# Edits to a nanobody designed against plasmid stabilization protein

The target was plasmid stabilization protein, with the sequence: MIAYLTAEAESDLEQLGDYIAQDNPSRALSFVLELHDKCLSLADAPLGFPLVARFEHHGIRRRPHGNYLIFYRIDAERVNVVHILHGSMEYTHLLFEE

The starting nanobody, numbered sequentially rather than by an antibody scheme, was: QLQLVESGGGLVQPGGSLRLSCEASGFTSDDPYYGWYRQAPGKQRELVAFIGAGGLALYADSVKGRFTISRDNAKNTVYLQMNSLRPEDTAIYYCATSRPGYSILDEDYTYWGKGTPVTVSS

All structures and effects on binding were computed rather than measured.

## Y33D

Y33D, in CDR1, came out about level with the starting design in the prediction. The tyrosine had rested against target H36 and L40, which the shorter aspartate only grazed, and binder G54 lost its backbone hydrogen bond to target E10. These losses cost surprisingly little, suggesting that the ring was dispensable in this background. The starting design was retained.

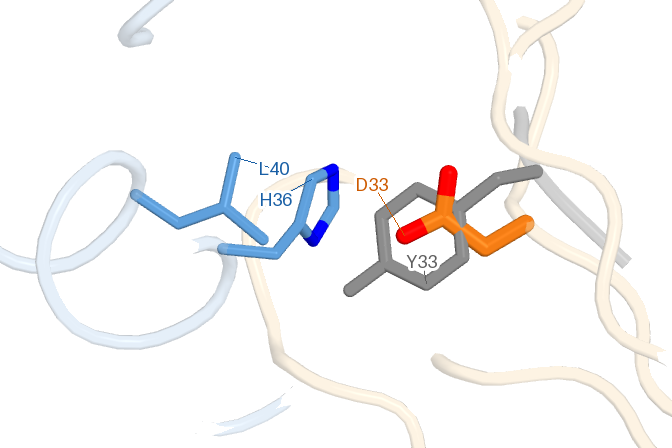
Y33D beside target H36 and L40, with the old side chain gray, the new one orange and target residues blue. Here and below, any dashes link polar atoms that lie close in one sampled model; the text goes by what most predictions agree on, which may be fewer bonds.

## G101I

The CDR3 edit G101I was expected to hurt severely and was dropped. Glycine had made only glancing contact with target I2 and L40, and with isoleucine the nanobody could not be placed reliably. A side chain that branches close to the backbone may have prevented a loop shape that glycine allowed.

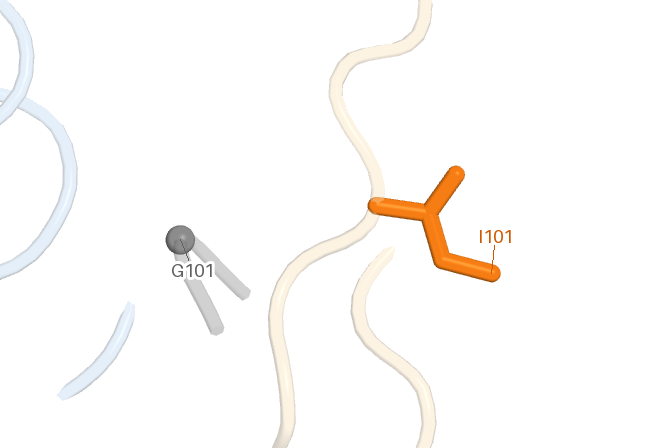
G101I, with the old binder overlaid on the new pose and no target residue near enough to draw.

## L58Q

With L58Q in CDR2, the mutant came out far behind in the prediction. Leucine had sat against L29, V32 and L33, a hydrophobic patch on a target helix, whereas glutamine gave no dependable binding arrangement. Its amide would probably have given up water there without finding hydrogen-bond partners. Leucine stayed.

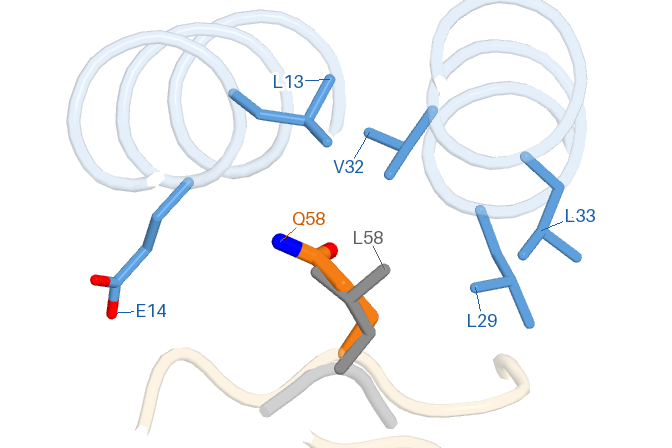
L58Q among target L13, E14, L29, V32 and L33.

## P100M

P100M, in CDR3, was expected to hurt and was not kept. Proline had merely brushed target I2, yet the methionine mutant's placement was uncertain. Because proline restricts the backbone, its value may have lain in shaping the loop more than in touching the target.

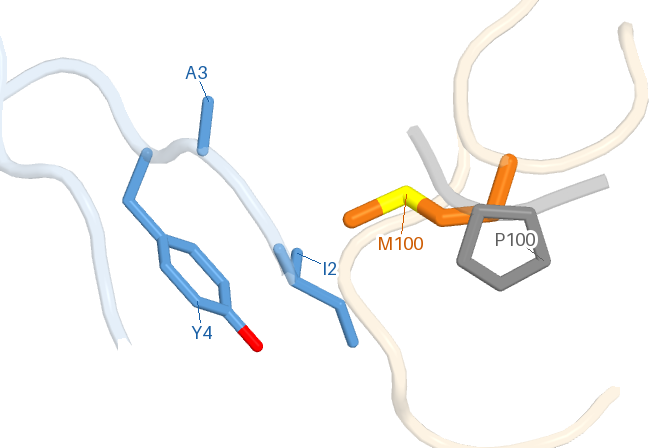
P100M near target I2, A3 and Y4.

## G54A

The CDR2 edit G54A came out far ahead in the prediction and gave the best design so far. Glycine had formed a backbone hydrogen bond to target E10. Alanine preserved it and added packing against target A7 and E10. The extra methyl group plausibly filled a small space beside the helix, and may also have steadied the loop, since alanine permits fewer backbone conformations than glycine.

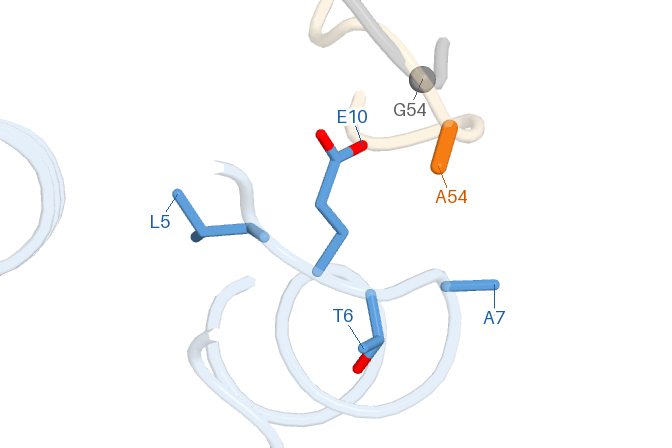
G54A beside target L5, T6, A7 and E10.

## Y33D+A54E

Y33D+A54E, spanning CDR1 and CDR2, was expected to hurt greatly relative to the G54A design, which was retained. Binder Y33 had contacted target H36 and L40, and binder A54 had fitted against target A7 and E10, but the mutant yielded no trustworthy complex. The earlier tolerance of Y33D cast suspicion on A54E, which would put a larger, negative side chain beside target E10, although that edit was not tested alone.

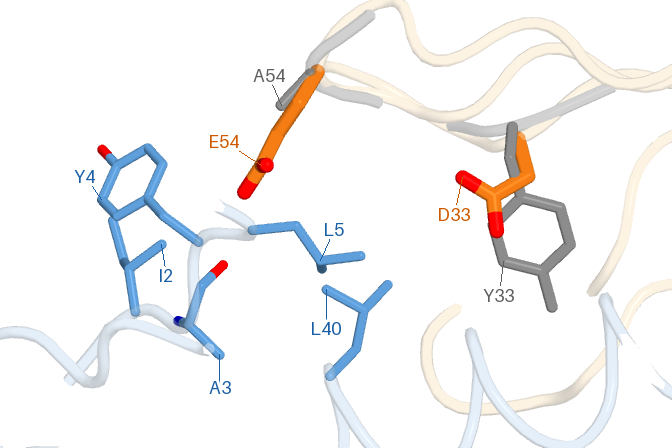
Y33D+A54E with target I2, A3, Y4, L5 and L40, the old binder overlaid on the new pose.

## D31Y+S98T

D31Y+S98T, in CDR1 and CDR3, came out ahead in the prediction, and both edits joined G54A in the best design so far. Neither position touched the target consistently before or after, and binder A54 stopped packing against target E10. The contacts therefore did not explain the gain. An indirect effect on loop shape was possible, but neither edit could be credited individually.

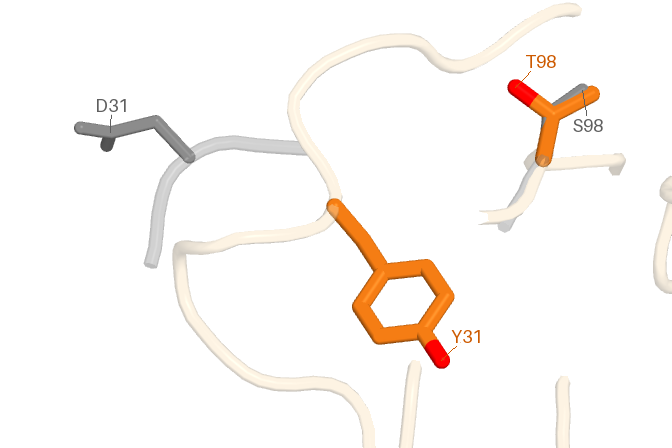
D31Y+S98T, with the old binder superimposed on the new pose and no target residue within drawing range.

## Y33L+A53R

Together, the CDR1 and CDR2 edits Y33L+A53R were expected to hurt considerably, and neither was kept. Leucine maintained the tyrosine's contact with target H36 but not with L40. Arginine preserved the alanine's backbone hydrogen bond to target E10 and reached target Y4, while binder A54 regained packing against E10. The added contacts evidently did not offset the cost, which could have come from either edit.

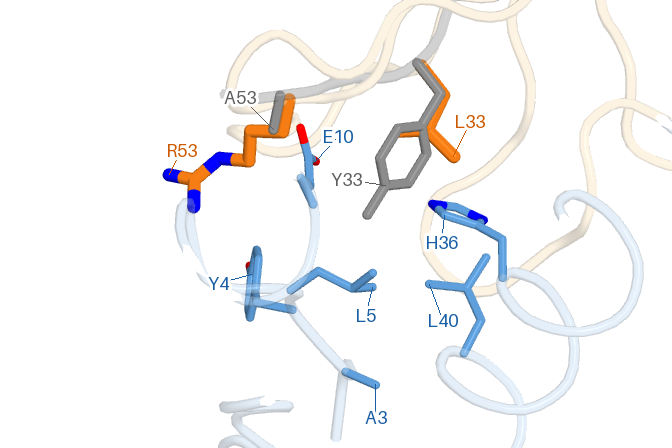
Y33L+A53R with target Y4, E10, H36 and L40.

## A53R

On its own, A53R came out behind in the prediction and was discarded. The backbone hydrogen bond to target E10 persisted, but the arginine side chain gained no steady contact, leaving no obvious cause for the decline. Its bulk may have suited this CDR2 turn poorly. The loss was milder than with Y33L+A53R, suggesting that Y33L had added to the harm in that pair.

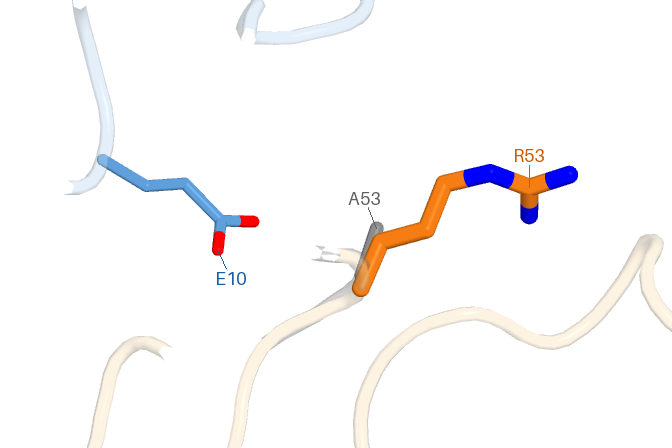
A53R next to target E10.

## Y33D+Y102K

The prediction put Y33D+Y102K, in CDR1 and CDR3, behind the best design so far, which remained unchanged. Aspartate gave up the tyrosine's packing against target H36 and L40, keeping only a faint touch on H36. Binder position 102 skimmed target L40 with either side chain, and binder A54 recovered packing against target E10. Removing aromatic rings near the hydrophobic L40 may have been costly, but the two effects were not separated.

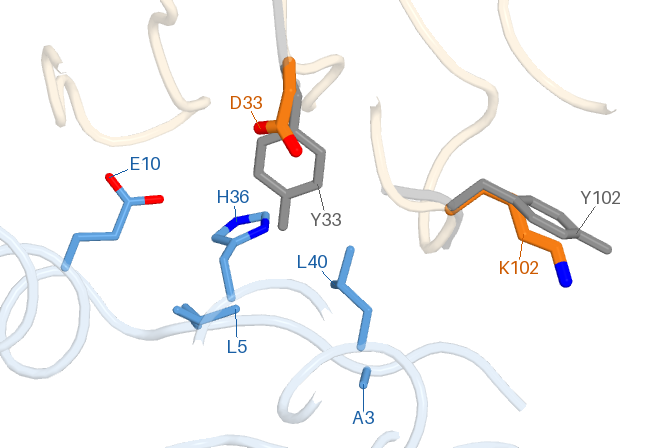
Y33D+Y102K with target A3, L5, E10, H36 and L40.

## G55N+A57K

The CDR2 pair G55N+A57K was expected to help, and this mutant became the best design so far. Asparagine retained the glycine's backbone hydrogen bond to target E10 and added a hydrogen bond to the backbone of target S11. Lysine, like the alanine before it, hardly reached target E14. The new bond offered one plausible explanation and loose attraction between lysine and the acidic helix another, but no mutant isolated either edit.

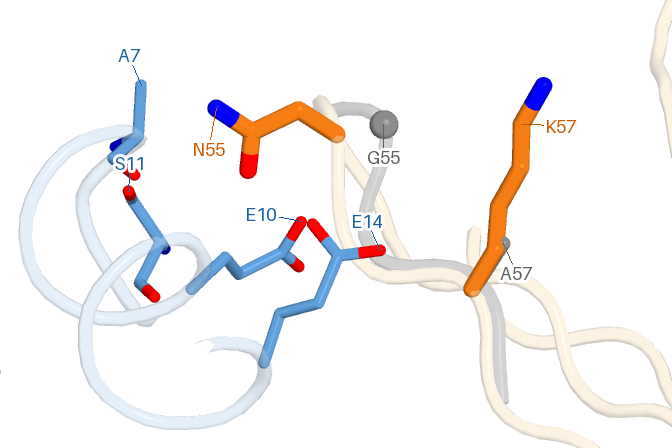
G55N+A57K along target A7, E10, S11 and E14.

## G52L+L58I

G52L+L58I, also in CDR2, came out far behind in the prediction and was set aside. Binder G52 had lain at the edge of target E10, and binder L58 had covered target L29, V32 and L33. The mutant could not be positioned with confidence. Leucine may have crowded the space left by glycine, or isoleucine's different branching may have fitted the hydrophobic patch poorly.

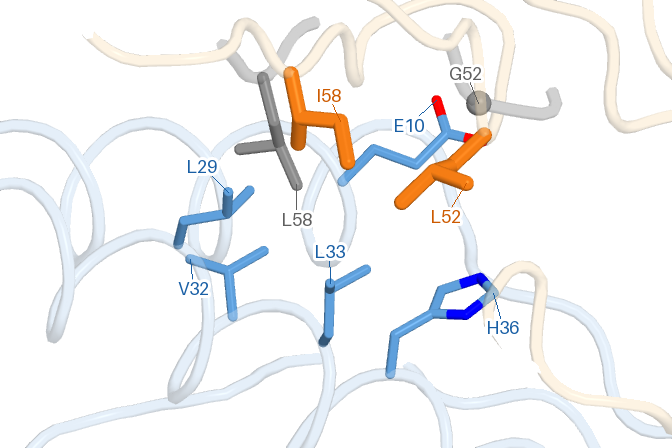
G52L+L58I with target E10, L29, V32, L33 and H36.

## F50L

In CDR2, F50L was expected to hurt substantially, so phenylalanine stayed. Its ring had leaned on target L33, whereas leucine made no lasting contact. Binder Y33, L58 and S103 also lost packing against target L40, L33 and D37, respectively. New hydrogen bonds, from binder Y33 to target E10 and H36 and from binder N55 to the backbone of target A7, did not compensate. The ring thus appeared to support the packing of its neighbours as well as its own.

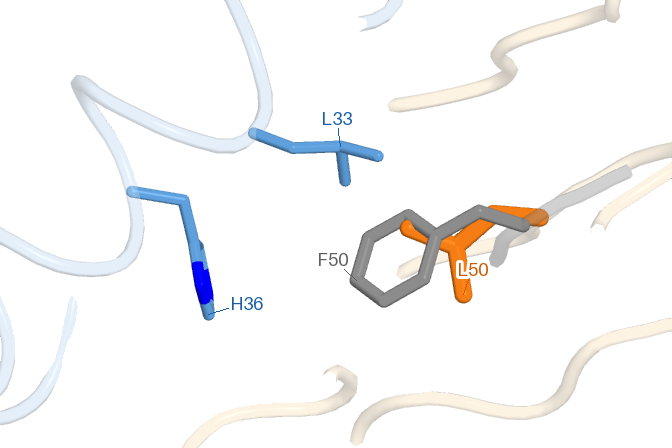
F50L near target L33 and H36.

## L56D

The mutant carrying L56D in CDR2 fell far behind in the prediction and was rejected. Leucine had nestled against target E10, L13 and E14 while its backbone hydrogen-bonded to E10. With aspartate, no reliable complex emerged. The edit probably both removed a hydrophobic anchor and brought a negative charge between two glutamates.

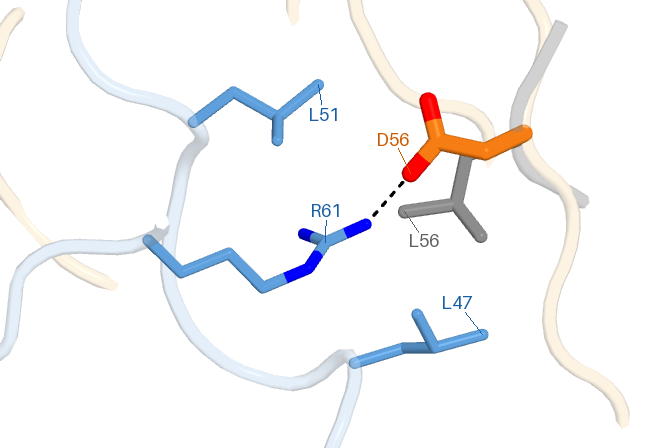
L56D with target L47, L51 and R61, the old binder overlaid on the new pose.

## F50Y+N55P

F50Y+N55P, both in CDR2, was expected to hurt markedly and was not carried forward. Tyrosine kept the contact with target L33 and added packing and a hydrogen bond to target H36. Proline, which lacks a backbone amide hydrogen, lost the asparagine's bonds to target E10 and S11. Binder Y33 and L58 lost packing against target L40 and L33, respectively, although binder A54 regained it against E10. Either the broken bonds or the disturbed packing could have accounted for the result.

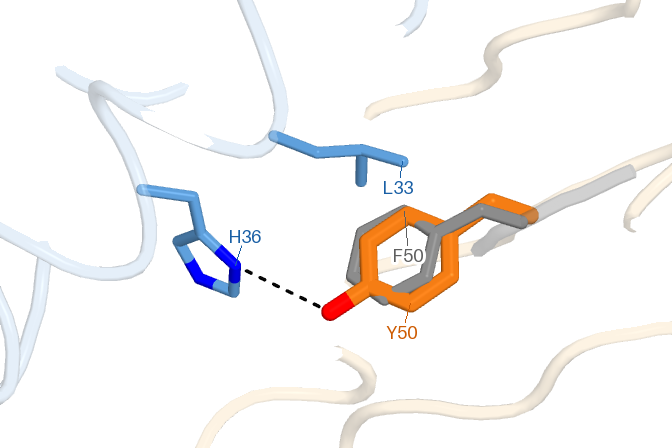
The F50Y edit beside target L33 and H36.

## S103R

The CDR3 mutant S103R came out far behind in the prediction, and serine was retained. It had both touched and hydrogen-bonded to target D37. Arginine kept the touch but exchanged the bond for a salt bridge to target D44. Meanwhile, binder F50 shifted from target L33 to H36, and binder L47 and I104 picked up target L33 and H36, respectively. The long side chain seemed to rearrange an interface that a compact polar residue suited better.

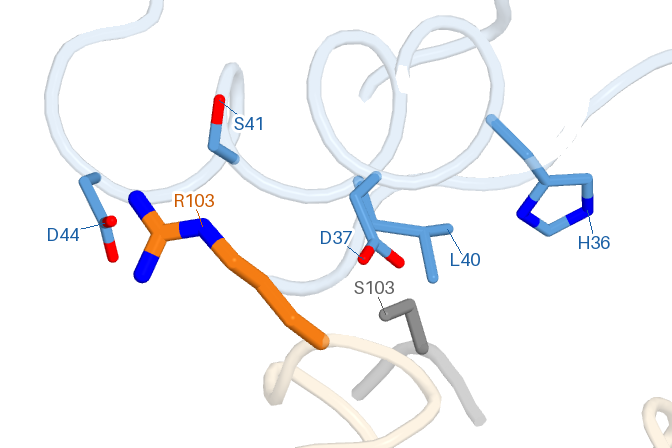
S103R with target H36, D37, L40, S41 and D44.

## G101R

G101R, in CDR3, was expected to hurt and was left out. Where glycine had scarcely met target I2 and L40, arginine formed a salt bridge with target D44, and binder D30 gained a hydrogen bond to target Y4. These gains did not explain a decline. Taken with G101I, the result suggested that the loop benefited from glycine's small size or backbone freedom.

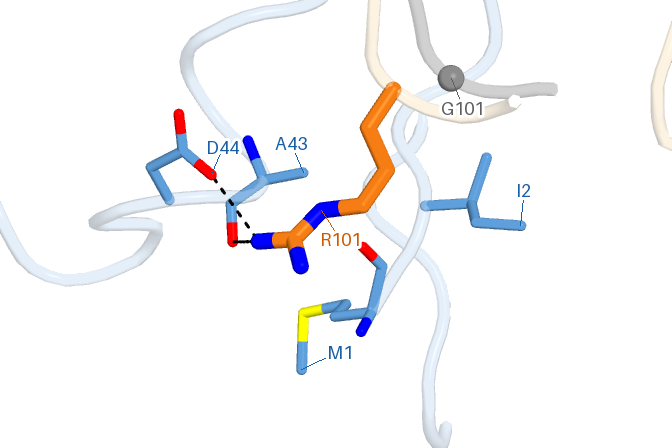
G101R near target M1, I2, A43 and D44.

## Y33D+S103N

In the prediction, Y33D+S103N, in CDR1 and CDR3, came out far behind and was not adopted. Aspartate only grazed target H36 and L40, where tyrosine had packed, and asparagine touched target D37 without serine's hydrogen bond. CDR2 loosened too: binder A53 and N55 lost their backbone bonds to target E10, and binder A54 no longer rested on target A7. Y33D alone had also cost a bond to E10, so it may have contributed, but the loss could not be assigned to one edit.

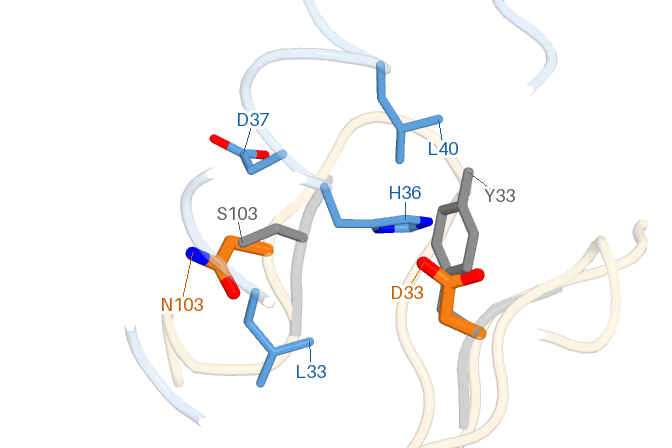
Y33D+S103N with target L33, H36, D37 and L40, the old binder superimposed on the new pose.

## F50S+N55R

The CDR2 edits F50S+N55R were expected to hurt severely, leaving the best design so far unchanged. Binder F50 had contacted target L33, and binder N55 had bonded to target E10 and S11, but the mutant's binding arrangement was too uncertain to interpret. Loss of the ring was a plausible cause, given F50L, although the bulkier arginine could also have interfered.

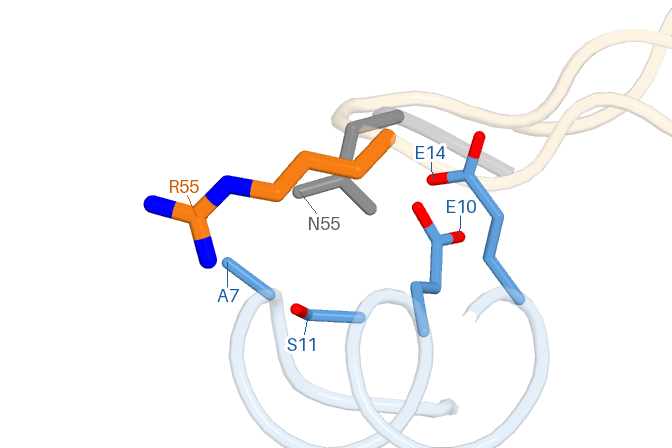
The N55R edit near target A7, E10, S11 and E14.

## The resulting design and the target's preferences

The best design overall carried D31Y+G54A+G55N+A57K+S98T. It came out far ahead of the starting nanobody in the prediction, with a confidently modelled interface.

Its sequence was: QLQLVESGGGLVQPGGSLRLSCEASGFTSDYPYYGWYRQAPGKQRELVAFIGAANLKLYADSVKGRFTISRDNAKNTVYLQMNSLRPEDTAIYYCATTRPGYSILDEDYTYWGKGTPVTVSS

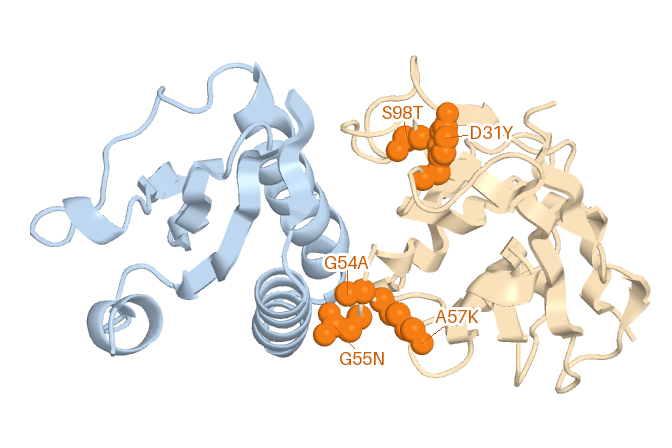
The whole final complex, with the target pale blue, the binder pale orange and side chains that differ from the start as orange spheres.

The predictions favored an interface carried mainly by CDR2. The backbone of binder residues 53 to 56 hydrogen-bonded to target E10, with small alanines preferred at 53 and 54 and a hydrophobic leucine at 56 lying against target E10, L13 and E14. Asparagine at 55, which reached the backbone of target S11, was favored together with lysine at 57. The target's hydrophobic patch of L29, V32 and L33 was best served by leucine at binder position 58 and phenylalanine at 50, with binder L47 and L105 alongside.

Around this core, the predictions favored a small hydrogen-bonding serine at binder position 103, facing target D37, and proline and glycine at 100 and 101, probably for loop shape. Binder Y33 covered target H36 and L40; aspartate was tolerated there in the starting design, but every pair of edits that replaced the tyrosine came out behind. D31Y+S98T was favored as a pair without steady target contact. The framework contacts of binder D61 with target P25 and binder K64 with target D18 went untested.

The changes to avoid, by these predictions, were polar or charged replacements for the binder's leucines at 56 and 58, acidic side chains near target E10, loss of the ring at 50, and bulky side chains at 53, 101 and 103. Even a new salt bridge to target D44 did not repay such bulk. The predictions favored modest additions that preserved both the backbone bonds to target E10 and the hydrophobic packing beside them.